User: The target is ferrous iron transport protein A from Actinomycetes: MRPGDFARGAVMRLRRVTGDRRHRRRLAELGFVPGASLSVLGRGMHGGLVLALGDGRVAVDALTAATLVVEPADE

The starting antibody Fv, numbered sequentially along each chain, is: VH: QVQLVQSGAEVKKPGSSVKVSCKASGGTFTNKNSHWVRQAPGQGLEWIGRIKFKDGSTNYNQKFKGRATITADKSTSTAYMELSSLRSEDTAVYYCARNSPHSSYNFGYWGQGTLVTVSS VL: QIQLTQSPSSLSASVGDRVTITCSASSSIEDIYWYQQKPGKAPKAWIYYTENLESGVPSRFSGSGSGTDYTLTISSLQPEDFATYYCQQYEDGIWTFGGGTKVEIK

Here is the predicted structure of the unmutated complex.
């Protein structure tokens, strides 16, 4: 699943970030690490998202959002 | 940190039922689902079922459907597993478990285990 | 329901050996989870999301795999690593465990 598959406010867990090592390291520095909690706060045009990540907010474009492999937090 | 404390060991006759309790402390009740896993002597781990504290919904391993009943009491942060129509093959250590802080799909917290012995 | 088959069911190894344990799923799964269990103790979560070590797990442990085939590897076996290791998966509301691999002193 990807963050765009979730309703606004639904809590999800990050399983992994796909892509090359540079991309994964950059996202990890922002807090996108395995097990991180996140939710969709808003949706932009062209598939971009505003995500709650920990106590912060991060805007990601559609290509970046597609690299975030997630699961539901409450199963 | 979630700590899980289970009820004590039990000796039961074939055909009877057993109910094991598991009390949690130190965790958020609403985002922890309670699982039950058993292990017969010298054998592997076997998932029995799960209850969601939020809405009381349950899923069971098909092997135990009809014999296992998992319930929960939100007010005491306690889950229960009842196994009916006991047989000698049900002799095992019964564990309660909760999800880890970072995944809904594995078990990061385990109770100490409850030995249930079924013998004539 | 997904079946997990662990291989070998047991092995004997010496301190310093490289040990590889496999877990094969009956159909493709997204991730595997690993547990370490010592006699008389509850299992401990060991690896999550296939390759991520739980807190306190030594770096000599690694996990890998995809689809139906997953491995746990210990690069240089230590005395405290003698235990039984279980794989576990989740699919469609059902959790299943592999049969376990017992790692013993040679």
């Amino acid at each position: 699943m990807r963050p765009g598959d979730f309703a606004r406010g639904a809590v999800m867990r990050l399983r992994r970030v796909t892509g090359d090592r540079r991309h994964r390291r950059r996202l990890a520095e922002l807090g996108f690490v395995p097990g991180a909690s996140l939710s969709v706060l808003g949706r932009g045009m062209h598939g971009g998202l505003v995500l709650a990540l920990g106590d912060g907010r991060v805007a990601v474009d559609a290509l970046t959002a597609a690299t975030l492999v997630v699961e539901p937090a409450d199963e | 940190q979630v700590q899980l404390v289970q009820s004590g060991a039990e000796v039961k006759k074939p055909g009877s039922s057993v109910k094991v309790s598991c009390k949690a402390s130190g965790g958020t009740f609403t985002n922890k689902n309670s699982h039950w896993v058993r292990q017969a002597p010298g054998q592997g781990l076997e998932w029995i079922g799960r209850i969601k504290f939020k809405d009381g919904s349950t899923n069971y391993n098909q092997k135990f459907k009809g014999r296992a009943t998992i319930t929960a009491d939100k007010s005491t942060s306690t889950a229960y597993m009842e196994l009916s129509s006991l047989r000698s093959e049900d002799t095992a250590v019964y564990y309660c478990a909760r999800n880890s802080p970072h995944s809904s799909y594995n078990f990061g917290y385990w109770g100490q285990g409850t030995l249930v012995t079924v013998s004539s | 329901q997904i079946q997990l088959t662990q291989s070998p069911s047991s092995l004997s190894a010496s301190v310093g050996d490289r040990v590889t344990i496999t877990c094969s799923a009956s159909s493709s799964i997204e991730d595997i989870y690993w547990y370490q269990q010592k006699p008389g103790k509850a299992p401990k979560a060991w690896i999550y999301y296939t390759e991520n070590l739980e807190s306190g797990v030594p770096s000599r442990f690694s996990g890998s795999g995809s689809g139906t085939d997953y491995t746990l590897t210990i690069s240089s076996l230590q005395p405290e690593d003698f235990a039984t290791y279980y794989c576990q998966q989740y699919e469609d509301g059902i959790w299943t465990f592999g049969g376990g691999t017992k790692v013993e002193i040679k």

Model: All structures and binding outcomes here are predictions from a modelled interface, not measurements.

User: What does light Y33F do?

Model: The modelled interaction stays about the same, so the start remains the running best. Light Tyr33 only grazes the target's Arg15 and Glu71, and phenylalanine makes no lasting contact, suggesting that the hydroxyl contributes little.

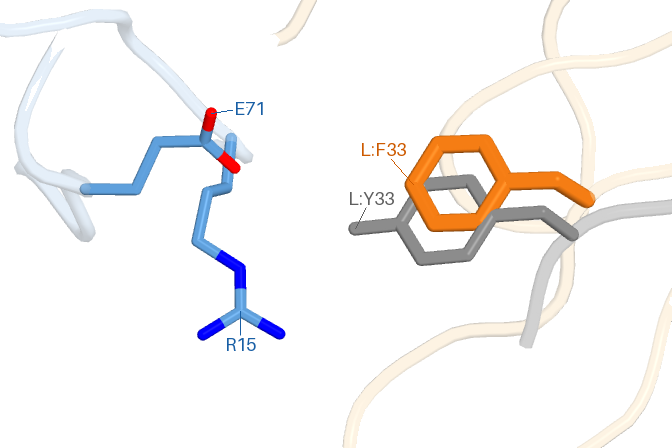
Light Y33F beside target Arg15 and Glu71, with the old side chain gray, the new one orange and target residues blue. Each close-up shows one of several predicted models, with close polar atoms joined by dashes; the text follows the consensus of the predictions, so the two can differ.

User: What about light Y48W with light Y49D?

Model: The modelled interaction gets much weaker. Light Tyr48 rests against target Pro34, while light Tyr49 lies against target Arg15 and hydrogen-bonds to Glu71. The mutant cannot be placed reliably. Aspartate may repel Glu71, or tryptophan may crowd Pro34, but the effects cannot be separated.

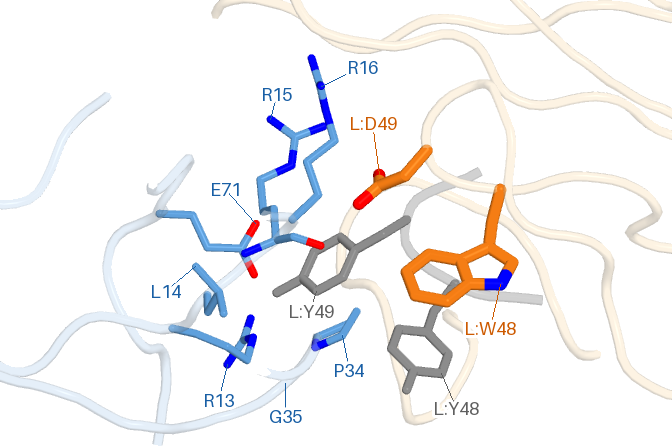
Light Y48W and Y49D, with target residues including Arg15, Pro34 and Glu71.

User: And heavy S104K?

Model: This greatly weakens the modelled interaction. Heavy Ser104 hydrogen-bonds to target Glu71 and the backbone of Pro72 and Ala73. With lysine, no dependable binding arrangement emerges, perhaps because a long side chain cannot fit so close to the target's backbone.

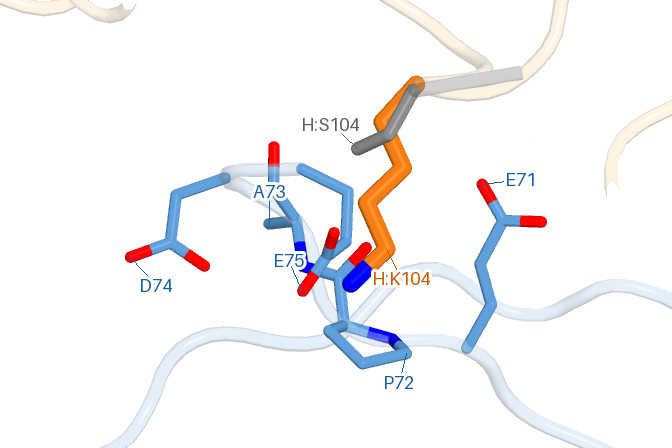
Heavy S104K laid onto the earlier pose, beside target Glu71 through Glu75.

User: How does light D31N fare?

Model: Its modelled interaction is far weaker. Light Asp31 forms salt bridges with target Arg15 and Arg16, whereas the mutant's placement is uncertain. Asparagine is similar in size but neutral, so the negative charge probably matters.

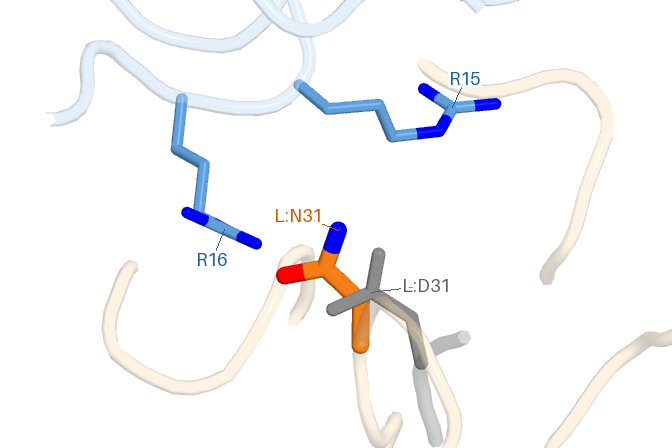
Light D31N beside target Arg15 and Arg16.

User: What happens with heavy S100G?

Model: The modelled interaction gets stronger, and this mutant becomes the running best. Heavy Ser100, in CDR-H3, has no stable target contact, and glycine merely brushes target Arg13. Heavy Lys32 also comes near that like-charged arginine. These contacts do not explain the gain, though glycine may let the loop settle more comfortably.

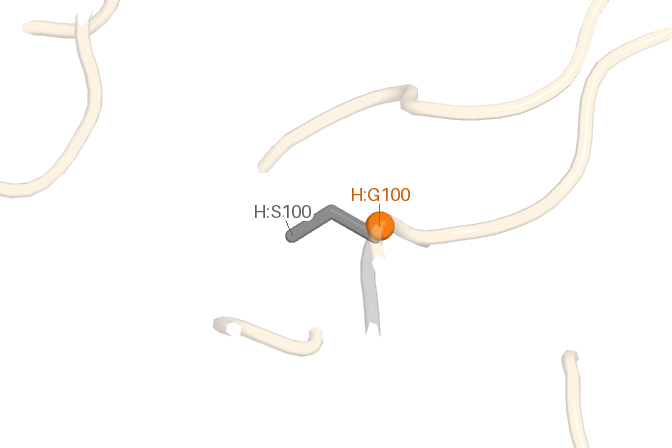
Heavy S100G, with no target residue close enough to draw.

User: What if heavy H102Q is added?

Model: That weakens the modelled interaction. Heavy His102 grazes target Arg13 and Gly35, and glutamine adds only a faint touch on Pro34. Elsewhere, heavy Lys52 loses a hydrogen bond to target Asp74's backbone and light Trp95 leaves target Glu75, which may account for the decline.

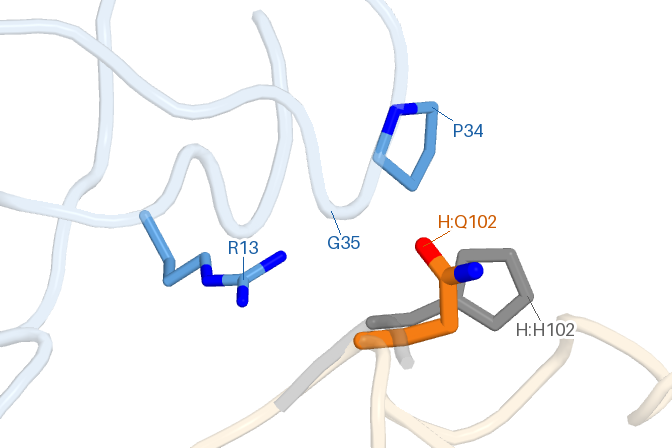
Heavy H102Q beside target Arg13, Pro34 and Gly35.

User: How about heavy Y105N with light D31W?

Model: Together they make the modelled interaction much weaker. Heavy Tyr105 lies against target Glu71 and Glu75, and light Asp31 pairs with the target's arginines; the mutant has no trustworthy placement. Given light D31N, losing the charge could be enough, so this says little about heavy position 105.

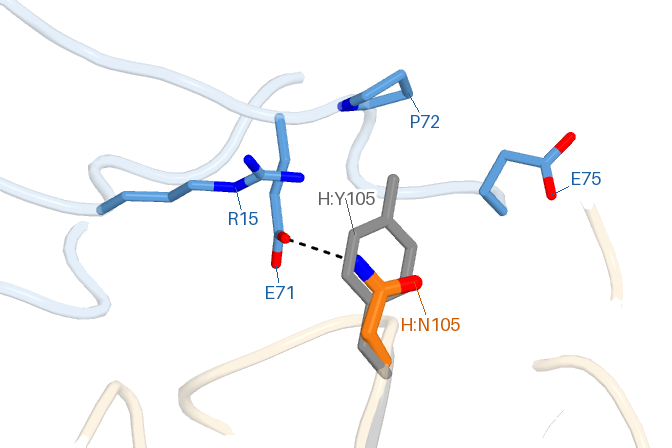
Heavy Y105N beside target Arg15, Glu71, Pro72 and Glu75.

User: And heavy S103G with light N52D?

Model: The modelled interaction gets weaker. Heavy Ser103's hydrogen bond to target Glu71 disappears, as does light Asn52's contact with target Pro34. The binder shifts, gaining a salt bridge from light Glu30 to target Arg2 but losing hydrogen bonds to target Arg13 and Glu75. Neither edit can be blamed alone.

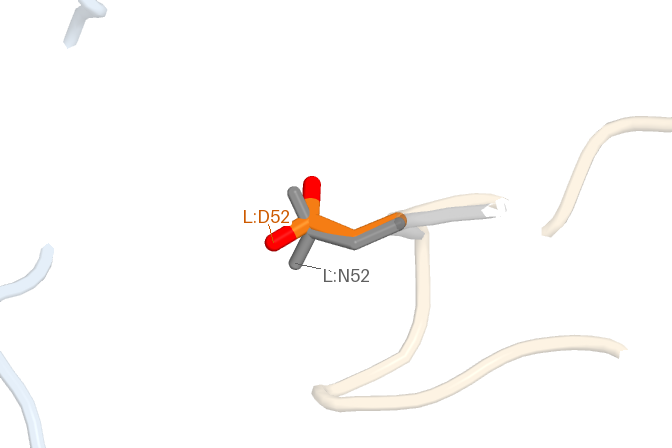
Light N52D, with the old binder laid onto the new pose and no target residue close enough to draw.

User: What do light D31Y and light Y49F do together?

Model: They leave the modelled interaction far weaker. The edits remove the charge that pairs with target Arg15 and Arg16 and the hydroxyl available to target Glu71, and no reliable complex emerges. The lost charge is again a plausible cause, while the hydroxyl's share is unresolved.

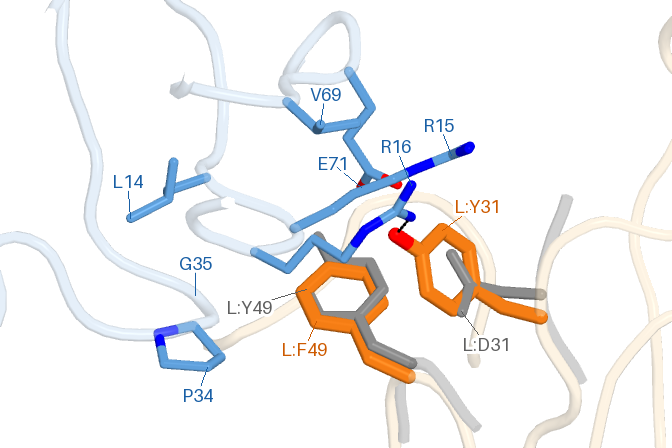
Light D31Y and Y49F, with target residues including Arg15, Arg16, Pro34 and Glu71.

User: What about light N52K alone?

Model: The modelled interaction weakens sharply. Light Asn52, in CDR-L2, sits against target Pro34, and with lysine the binder's position becomes uncertain. A long, charged side chain may be a poor partner for that nonpolar ring.

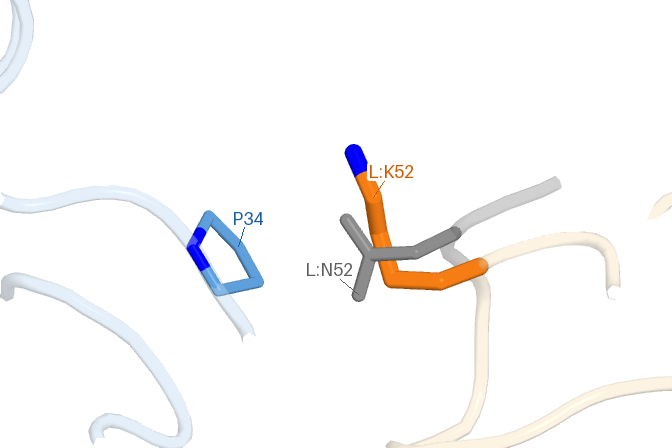
Light N52K beside target Pro34.

User: How do heavy K54S and heavy Y105G fare?

Model: The modelled interaction gets stronger, so both join heavy S100G in the running best. Heavy position 54 gives up a faint contact with target Asp74. Heavy Gly105 only skims target Glu71, where tyrosine lay against Glu71 and Glu75.

Meanwhile, target Asp74 gains a salt bridge with heavy Lys52 and a hydrogen bond from heavy Ser104 to its backbone, although some other hydrogen bonds go. Smaller side chains may permit this rearrangement, but neither edit is isolated.

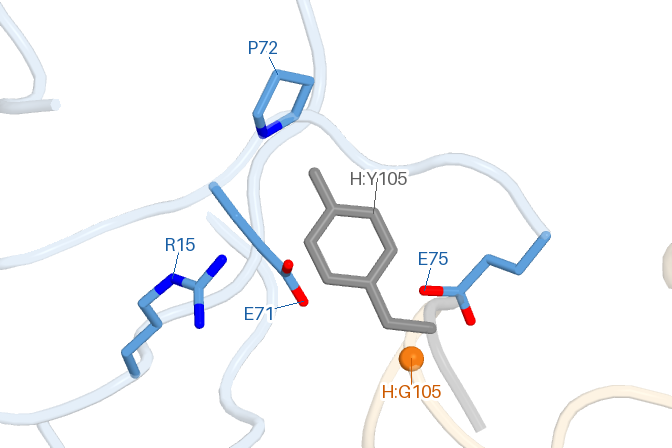
Heavy Y105G beside target Arg15, Glu71, Pro72 and Glu75.

User: What does heavy S103F do?

Model: It gives a weaker modelled interaction. Serine's hydrogen bond to target Glu71 is lost, phenylalanine only brushes target Arg13, and the binder shifts. Together with the earlier glycine mutant, this suggests that a small hydrogen-bonding side chain suits the position.

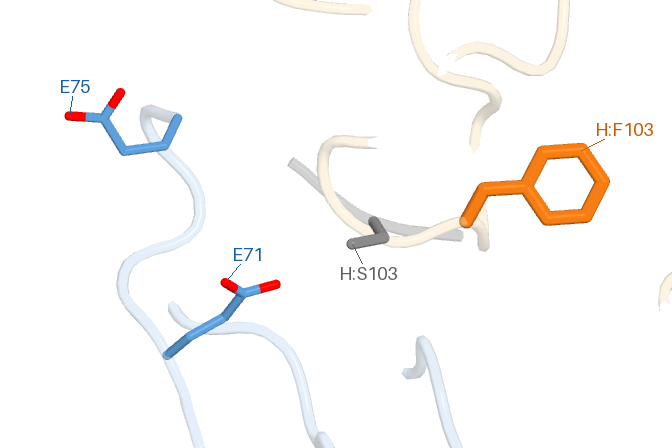
Heavy S103F beside target Glu71 and Glu75.

User: And heavy H102Q on this running best?

Model: Once again the modelled interaction gets weaker. Glutamine keeps histidine's glancing contacts with target Arg13 and Gly35 and adds one with Pro34. No other contacts change, so the losses seen earlier cannot be the general explanation, and the cause remains unclear.

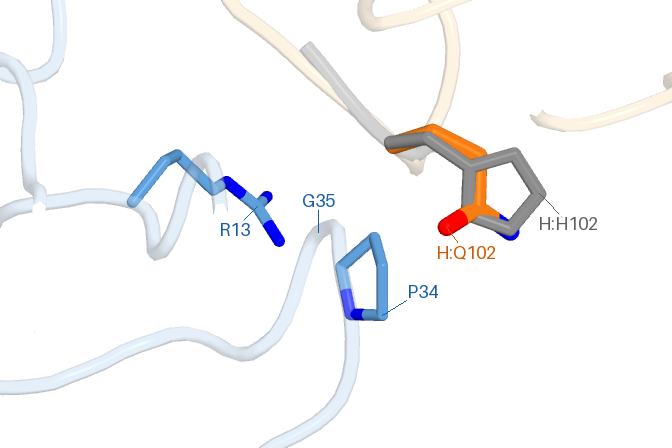
Heavy H102Q near target Arg13, Pro34 and Gly35.

User: What happens with heavy S104Q?

Model: A much weaker modelled interaction results. Heavy Ser104 now hydrogen-bonds to target Glu75 and the backbone of Asp74, whereas glutamine simply leans on target Ala73. Like lysine, it is probably too long to reproduce serine's close polar contacts.

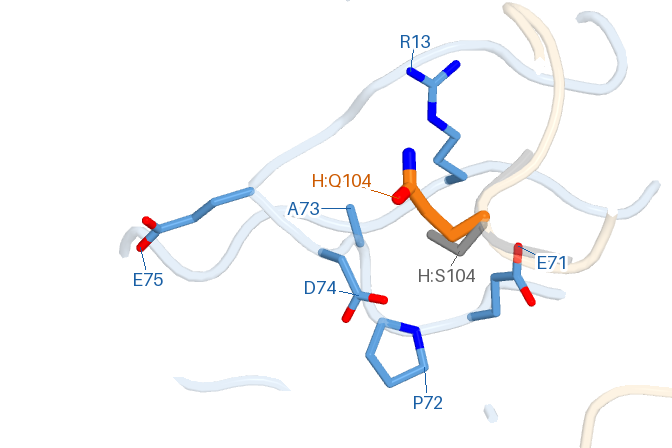
Heavy S104Q beside target Arg13 and Glu71 through Glu75.

User: How about light N52Y?

Model: The modelled interaction becomes far weaker. Tyrosine rests on target Pro34 just as asparagine does, and heavy Ser104 even gains a backbone hydrogen bond to target Glu71. The contacts do not explain this drop.

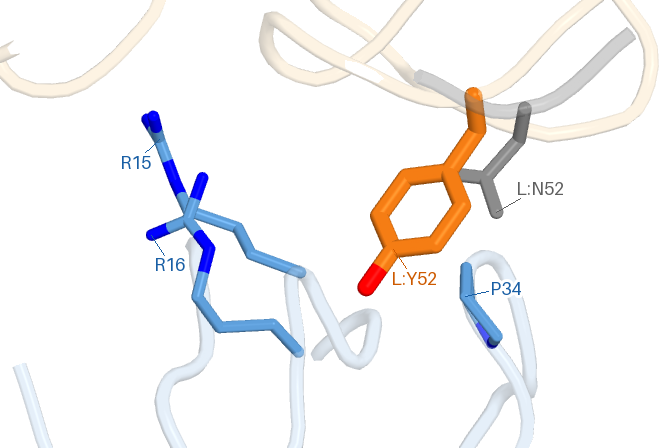
Light N52Y beside target Arg15, Arg16 and Pro34.

User: And heavy S34R?

Model: This strengthens the modelled interaction and joins the running best. Neither serine nor arginine at this CDR-H1 position holds a target contact, so the effect is probably indirect. Heavy Lys32 gains a salt bridge with target Asp74, heavy Lys52 switches its bridge from Asp74 to Glu75, and heavy Asn33 bonds backbone to backbone with target Glu75. Heavy Asn33 and Ser104 give up hydrogen bonds to Asp74.

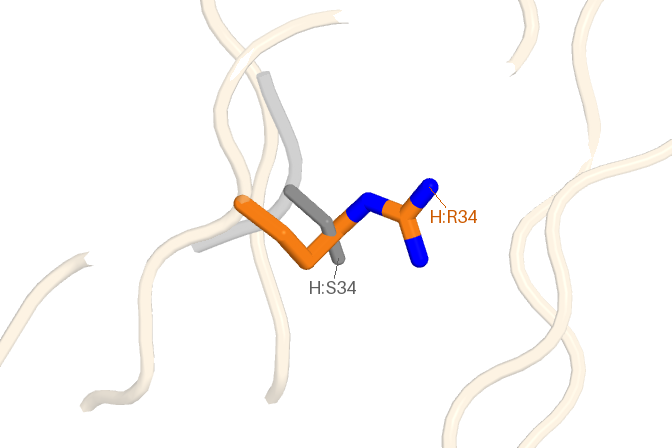
Heavy S34R, with no target residue close enough to draw.

User: Which design is best overall, and what does this target want?

Model: The best carries heavy S34R, K54S, S100G and Y105G, and its modelled interaction is far stronger than the start's: VH: QVQLVQSGAEVKKPGSSVKVSCKASGGTFTNKNRHWVRQAPGQGLEWIGRIKFSDGSTNYNQKFKGRATITADKSTSTAYMELSSLRSEDTAVYYCARNGPHSSGNFGYWGQGTLVTVSS VL: QIQLTQSPSSLSASVGDRVTITCSASSSIEDIYWYQQKPGKAPKAWIYYTENLESGVPSRFSGSGSGTDYTLTISSLQPEDFATYYCQQYEDGIWTFGGGTKVEIK

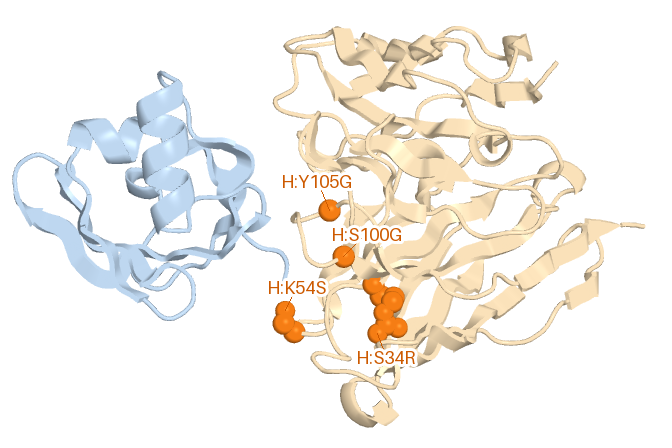
The whole final complex, with the target pale blue, the binder pale orange and side chains that differ from the start as orange spheres.

The predictions favor complementary charges on two target patches. Target Arg15 and Arg16 call for acidic partners, notably light Asp31, supported by light Glu30 and Glu91. Target Asp74 and Glu75 pair with heavy Lys32 and Lys52, with hydrogen bonds from heavy Asn33, Ser54 and Asn99.

Target Glu71 takes hydrogen bonds from heavy Ser104 and light Tyr49 and Tyr90, while target Pro34 rests against light Tyr48 and Asn52. In heavy CDR-H3, the predictions favor serines at 103 and 104, histidine at 102 and glycine at 100, plus glycine at 105 when paired with heavy Ser54. Heavy Arg34 appears to help indirectly.

They argue against removing light Asp31's charge, lengthening heavy Ser104, replacing light Asn52, or changing light Tyr48 and Tyr49 together to tryptophan and aspartate.